How does a small protein grip a surface where histidines, aromatic rings and charges of both signs crowd together? It has to cover the greasy parts while finding partners for the polar groups it takes away from water. That is the problem posed by our target, a Bacillaceae protein annotated as squalene-hopene cyclase, possibly just one domain of it.

Target sequence: MLSRPKSNEYNPHFKGYIGLVPDGHLQNILRNQLEESISFFKAISKEKSEYRYAEGKWSIKEVLGHLVDTERIMCYRLLAIARGDQSPLPSFDENAYNENANFNRLELEQILIEYETVRHATLSLLANLSDETLELEGTVLNHPTTPRAIAYIIAGHELHHLKIINERYL

Starting minibinder, 83 residues: MTPEQLRRKYELTLRYIREMGEPGDPELVAAADRFRDAIDRYAEADANGAPDADALRIAAENALYASFIVLFELDPDYPYHVM

Predicted structure:
């Protein structure tokens, strides 16, 4: 079971994401997100999936691809800290990743397969970690960070982007 | 991040402040000023091979992250993040 991380378990940069996560059992929240998000994105037309609500903003496909890339990296950070790895865990530039990925060349369904794959990897890893391991300390964005904080960031970061899609794209 | 990469993020922050169409949110302007000052110190130490260059890099990166906290409250969809 993943209790809510204390504020000293993550860089304050992530506070807004974690604050979006409702109370409840985090593994169930992540599992329900997977099912709900797949249904949500499948309902988006091809034309809308390539829509940008303003100049310089990502398309819906690019937002979904960003969720996939971010979770893959966050899951690696979660794994590394859970394994006691004290090596520096570098940041990544979201725009550079998105520009080089060219997600608009893919069908939304292809990106959803990646999303489902990454979420299952996250859920499988979390299921195999003890509560003690989830509280181990590593470093993300130059700040002490725990695996449970990363799991909350994954959930909240997705909620953040889903909120933006609903408010500004649809 | 290199001094050049951090400087580019600072320039994007300045563009965002101008595009707000006001003199700028005072907290954001102050955070941007601290970010610039931290970049300048890091860039000098890096160019000179100073022994504190790594500590100054961390300080400049933390100033970037502090500016993002302010940006997030002003525009949750600010486009130039680093994670």
């Amino acid at each position: 079971m993943l209790s809510r991380p204390k504020s000293n378990e993550y860089n304050p940069h992530f506070k807004g994401y974690i604050g979006l996560v409702p109370d409840g059992h985090l593994q169930n929240i992540l599992r329900n997100q997977l099912e709900e998000s797949i249904s949500f994105f499948k309902a988006i037309s091809k034309e809308k999936s390539e829509y940008r609500y303003a100049e310089g903003k990502w398309s819906i496909k690019e937002v979904l691809g960003h969720l996939v890339d971010t979770e893959r990296i966050m899951c690696y950070r979660l794994l590394a800290i859970a394994r006691g790895d004290q090596s520096p865990l570098p940041s990544f530039d979201e725009n550079a990743y998105n520009e080089n990925a060219n997600f608009n060349r893919l069908e939304l369904e292809q990106i959803l397969i990646e999303y489902e794959t990454v979420r299952h990897a996250t859920l499988s890893l979390l299921a195999n970690l003890s509560d003690e391991t989830l509280e181990l300390e590593g470093t993300v964005l130059n700040h002490p960070t725990t695996p449970r904080a990363i799991a909350y960031i994954i959930a909240g970061h997705e909620l953040h982007h889903l909120k933006i899609i609903n408010e500004r794209y649809l | 991040m290199t001094p050049e990469q951090l400087r580019r993020k600072y320039e994007l922050t300045l563009r965002y402040i101008r595009e707000m169409g006001e003199p700028g949110d005072p907290e954001l302007v102050a955070a941007a000023d601290r970010f610039r000052d931290a970049i300048d110190r890091y860039a000098e130490a890096d160019a000179n091979g100073a022994p504190d260059a790594d500590a100054l890099r961390i300080a400049a990166e933390n100033a970037l992250y502090a500016s993002f906290i302010v940006l997030f409250e002003l525009d949750p969809d600010y486009p130039y993040h680093v994670m």

All structures and binding outcomes here are computed by a model, and none is measured. Each round mutates the parent sequence, meaning the best design so far, and residues belong to the binder unless assigned to the target.

What happens when round 1 combines Y65H in helix 3 with D77M and V82F in the C-terminal tail?

Result: The trio underperforms in silico. D77 had a salt bridge to target K57 and a hydrogen bond to target Y53. Uncharged methionine loses both and lies against target K163, I164 and E167 as the binder shifts. New contacts from H65 and F82 apparently cannot compensate.

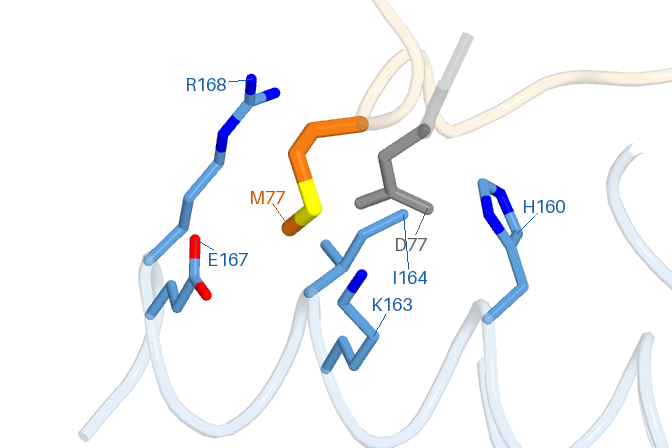
D77M near target K163, I164 and E167, with the old binder overlaid on the new pose, the old side chain gray, the new orange and target residues blue. In every panel, a dashed line is a polar contact in that particular model; a bond that most other predictions lack is treated as absent in the text.

Does A53V, in helix 3, matter in round 2?

Result: It is predicted to be harmless, but is not kept. Neither side chain settles against the target.

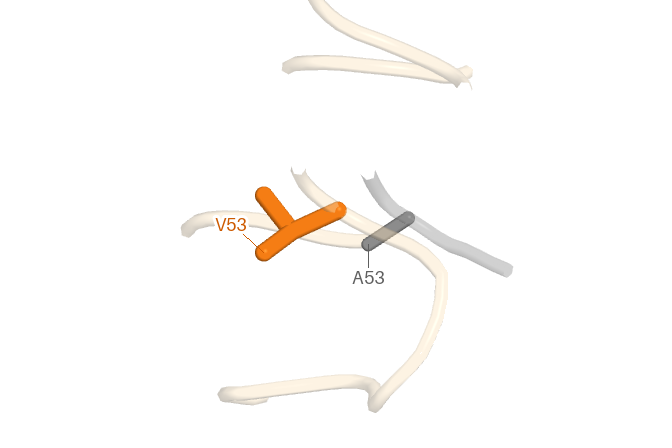
A53V, with no target residue near enough to draw.

How does the tail take D75Q, D77W and H81K in round 3?

Result: The set is predicted to impair binding. Removing the acids removes salt bridges to target R168 and K57, a plausible cause. The binder shifts, and position 81 leaves target E94 for target H13 and Y17.

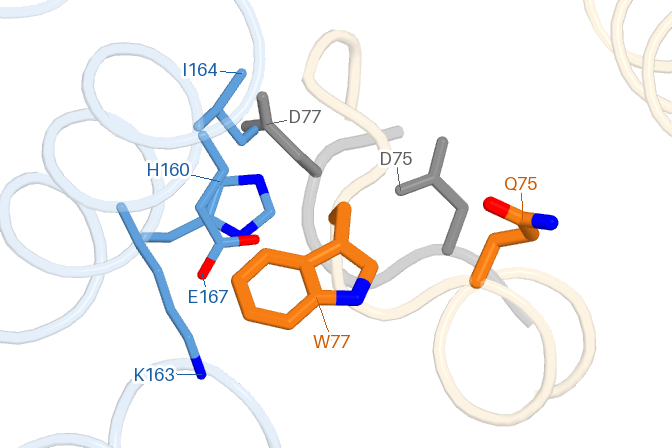
D77W and D75Q near target H160, K163, I164 and E167, with the old binder overlaid on the new pose.

What about P79S, in the tail, for round 4?

Result: It outperforms in silico and joins the parent sequence. Serine loses a backbone hydrogen bond to target N95, but H81 now meets target W58 and V82 meets target H13. A freer backbone may let these neighbours settle.

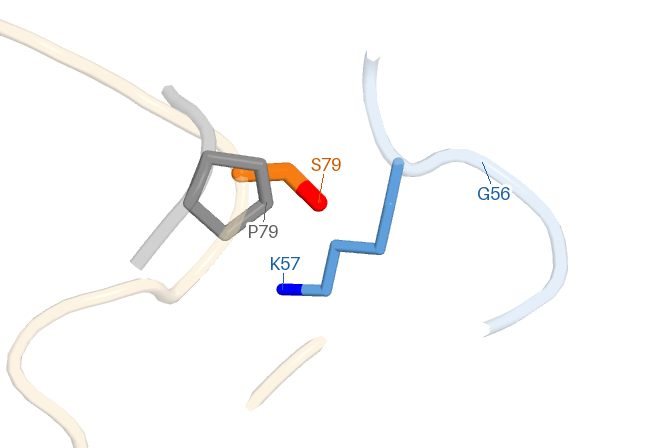
P79S beside target G56 and K57.

In round 5, what comes of pairing I58V in helix 3 with V82P?

Result: By the model, this design is less likely to bind. Both positions keep their partners, target N142 and H13 respectively. The cost may be indirect, since H81 trades target W58 and E94 for target H13 and Y17.

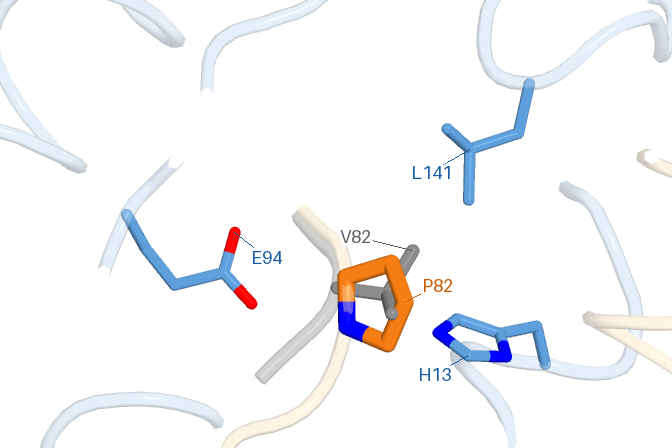
V82P among target H13, E94 and L141.

Where do D75V and H81N take round 6?

Result: They are predicted to destabilize the complex. Valine cannot pair with target R168, and D77 takes over that bridge, giving up hydrogen bonds to target Y53 and K57. N81 hydrogen-bonds to target H157 and H161 but loses target W58.

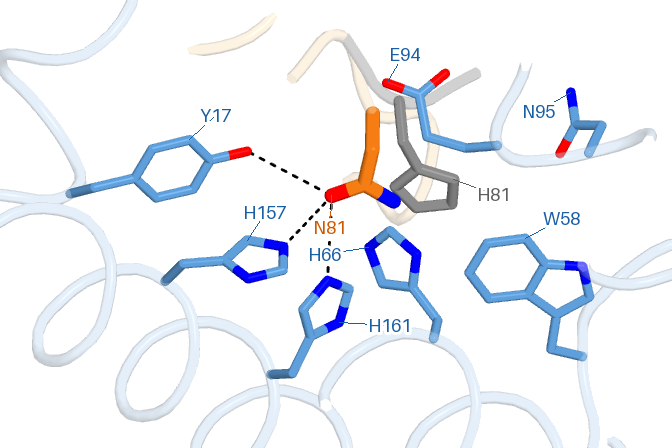
H81N amid target W58, H66, E94, H157 and H161.

What does V82P do alone, in round 7?

Result: It is predicted to be very harmful. Contact with target H13 survives, but H81 again leaves target W58 and E94. Proline restricts the backbone and, in this version of the tail, may misplace its neighbour.

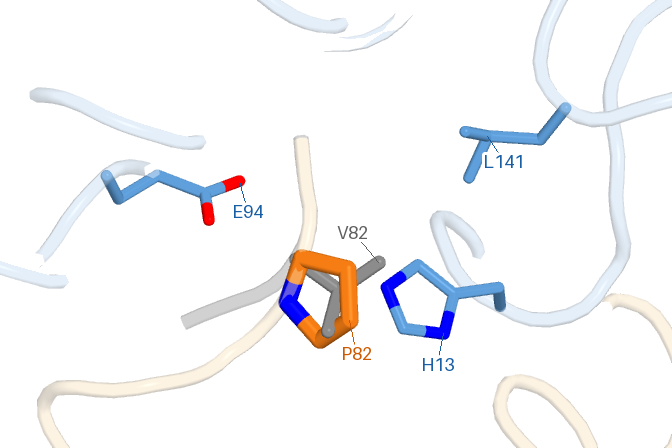
V82P beside target H13, E94 and L141.

How does helix 3 fare with Y65R and F72Y in round 8?

Result: The pair underperforms badly in silico. R65 adds a hydrogen bond to the backbone of target L141, but position 72 loses target H160 and N62 loses target N142. Either mutation could be responsible.

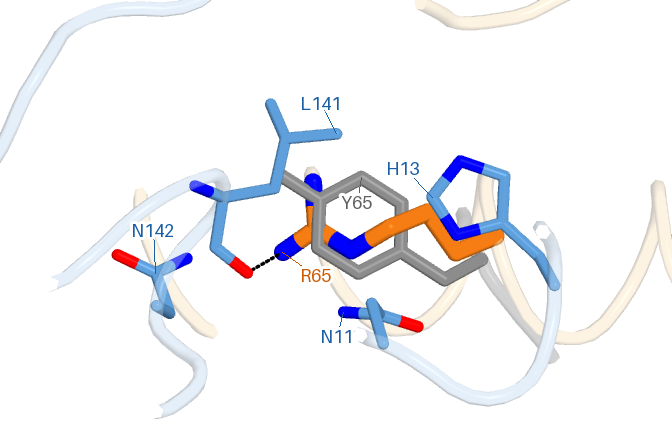
Y65R near target N11, H13, L141 and N142.

What if round 9 combines K9S in helix 1 with D75G and V82E?

Result: Binding becomes far less likely, by the model. The parent sequence uses K9 and D75 for salt bridges to target E94 and R168, which serine and glycine cannot supply. The mutant cannot be placed reliably, so its contacts are unknown.

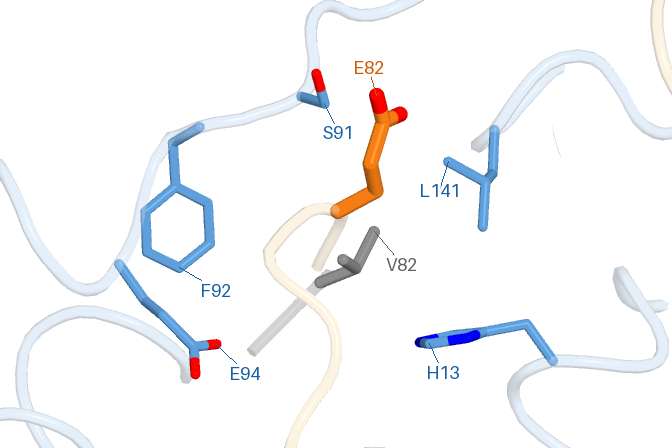
V82E with target H13, F92, E94 and L141.

What follows in round 10 from E19K in helix 1, F68Q in helix 3 and M83L at the tail's tip?

Result: Together they are predicted to impair binding. Position 19 has no steady partner, and Q68 still rests on target H13. Leucine, however, loses methionine's contacts with target F14, Y17, T70, M74 and H157, suggesting that a shorter, branched chain fits this pocket poorly.

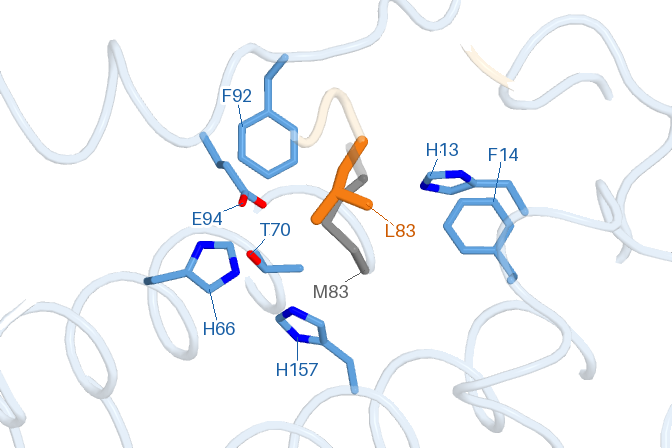
M83L among target F14, T70, F92 and H157.

And H81T by itself, in round 11?

Result: This mutation underperforms in silico. Histidine lay against target W58, H66 and E94, whereas threonine only grazes the site, probably lacking the ring's reach and flat face.

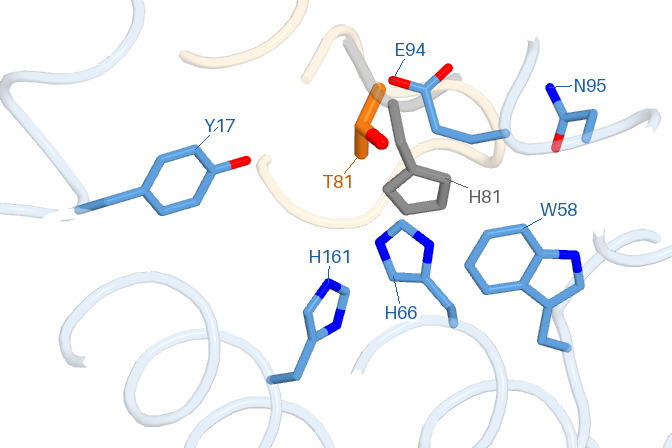
H81T near target Y17, W58, H66 and E94.

What should we expect in round 12 from A55E in helix 3, with Y78P and V82P?

Result: The combination is predicted to improve binding, and all three are carried forward. Positions 55 and 78 have little or no target contact before or after. Elsewhere, K9 gains target D93 and N95, and Y65 gains target H13. This time H81 keeps target W58, so the effect of P82 seems to depend on its companions, perhaps through the tail's shape.

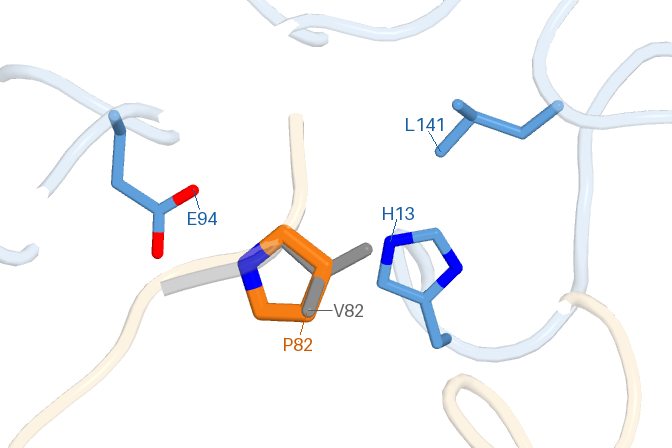
V82P with target H13, E94 and L141.

How do N-terminal M1H, R15K in helix 1 and I69T in helix 3 play out in round 13?

Result: They are predicted to destabilize the complex greatly. Position 1 moves from target D93 to target S91, and position 15 stays unengaged. Smaller, more polar threonine gives up isoleucine's snug fit against target P12 and H13, a plausible though unisolated cause.

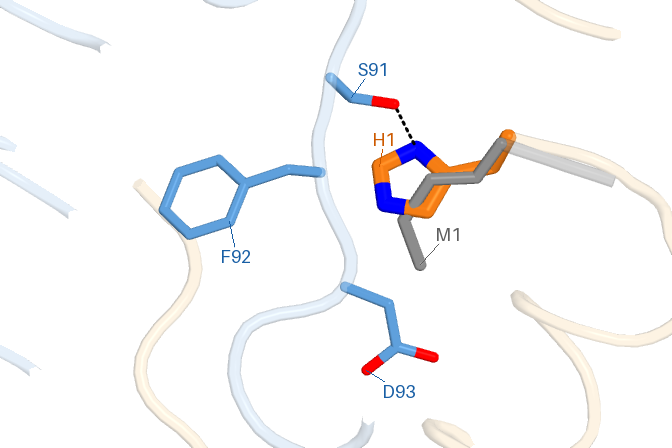
M1H beside target S91, F92 and D93.

What do I58V and the reversal S79P bring in round 14?

Result: The pair is predicted to be helpful and enters the parent sequence. V58 still touches target N142. Position 79 loses a backbone hydrogen bond to target N95, which serine had acquired by now, while D77 gains a salt bridge to target K57. A stiffer tail may aim that acid better once P78 and P82 are present, but neither mutation is tested alone.

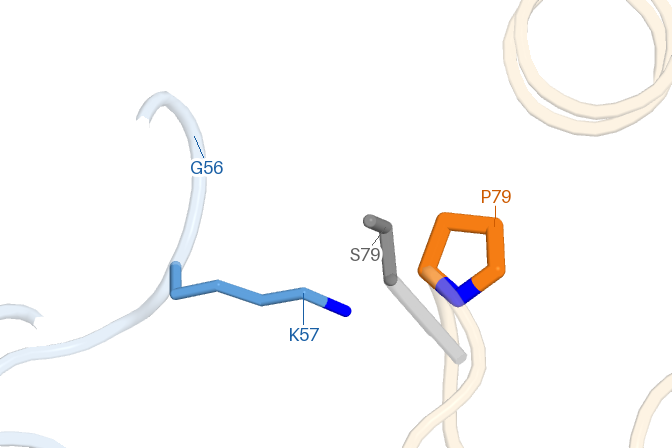
S79P next to target G56 and K57.

Do E61N in helix 3 and H81Y change things in round 15?

Result: Predicted binding is about level, and the parent sequence stays. Position 61 loses its hydrogen bond to target N142, while Y81 keeps target W58 and adds a hydrogen bond to target H160. The effects may cancel, or both may be small.

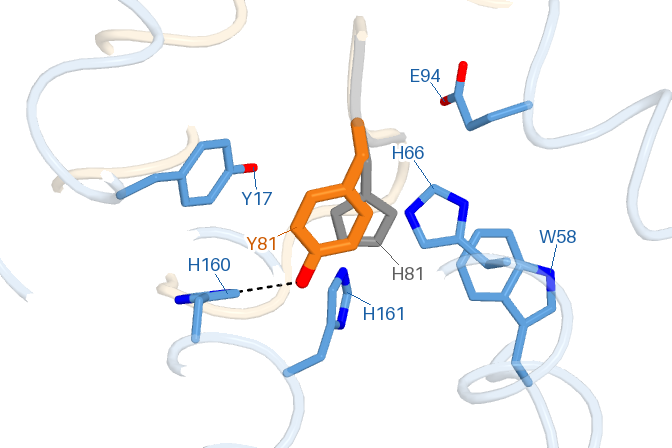
H81Y among target W58, E94, H160 and H161.

How does the pocket receive M83Y in round 16?

Result: The mutation is predicted to be harmful. Tyrosine hydrogen-bonds to target H66 and H157 but loses target F14, Y17 and M74. A rigid ring probably cannot follow the pocket as flexible methionine does.

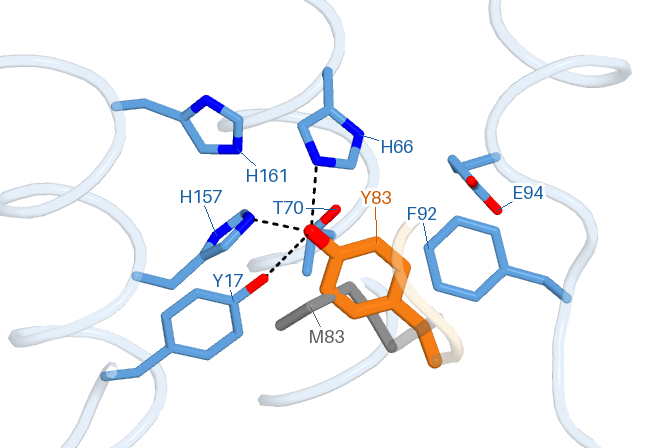
M83Y among target H66, T70, F92 and H157.

What does L12K, in helix 1, do in round 17?

Result: It performs about equally in silico and is not adopted. Lysine rests on target N95, which leucine only brushed, and R8 pairs with target D93, without evident benefit.

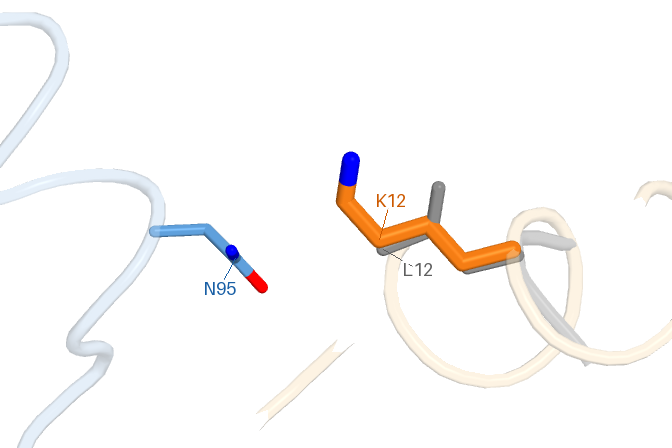
L12K beside target N95.

The best design overall comes from round 14 and far outperforms the start in silico. It carries A55E, I58V, Y78P and V82P, with position 79 back at proline.

Final sequence: MTPEQLRRKYELTLRYIREMGEPGDPELVAAADRFRDAIDRYAEADANGAPDADELRVAAENALYASFIVLFELDPDPPYHPM

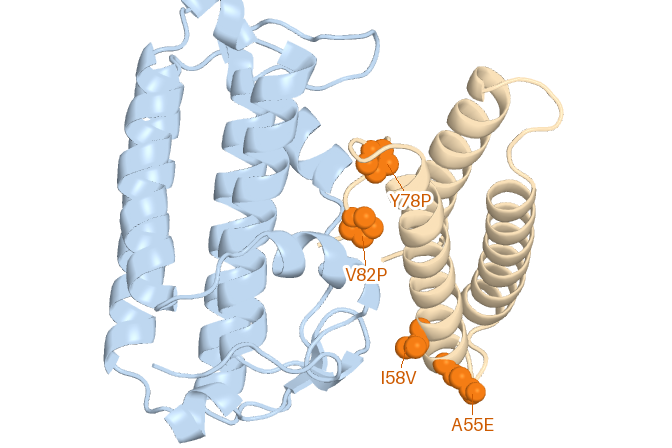
The final complex, with the target pale blue, the binder pale orange and side chains that differ from the start as orange spheres.

So what does this target want? The predictions favor a long, flexible, nonpolar methionine at 83, in the pocket lined by target F14, Y17, M74 and F92, and a ring at 81, histidine or perhaps tyrosine, against target W58. With less certainty, because these positions changed only in groups, they favor acids at 75 and 77 facing target R168 and K57, and lysine at 9 facing target D93 and E94. The same caution applies to the aromatic and nonpolar face of Y65, F68, I69 and F72, which covers target H13, Y17, L141 and H160. Nearby, polar E61 and N62 hydrogen-bond to target N142.

The predictions discourage leucine or tyrosine at 83, small polar residues at 81, and stripping the tail of its acids. They favor a proline-rich tail only in particular combinations, so judge each proline by where it leaves its neighbours.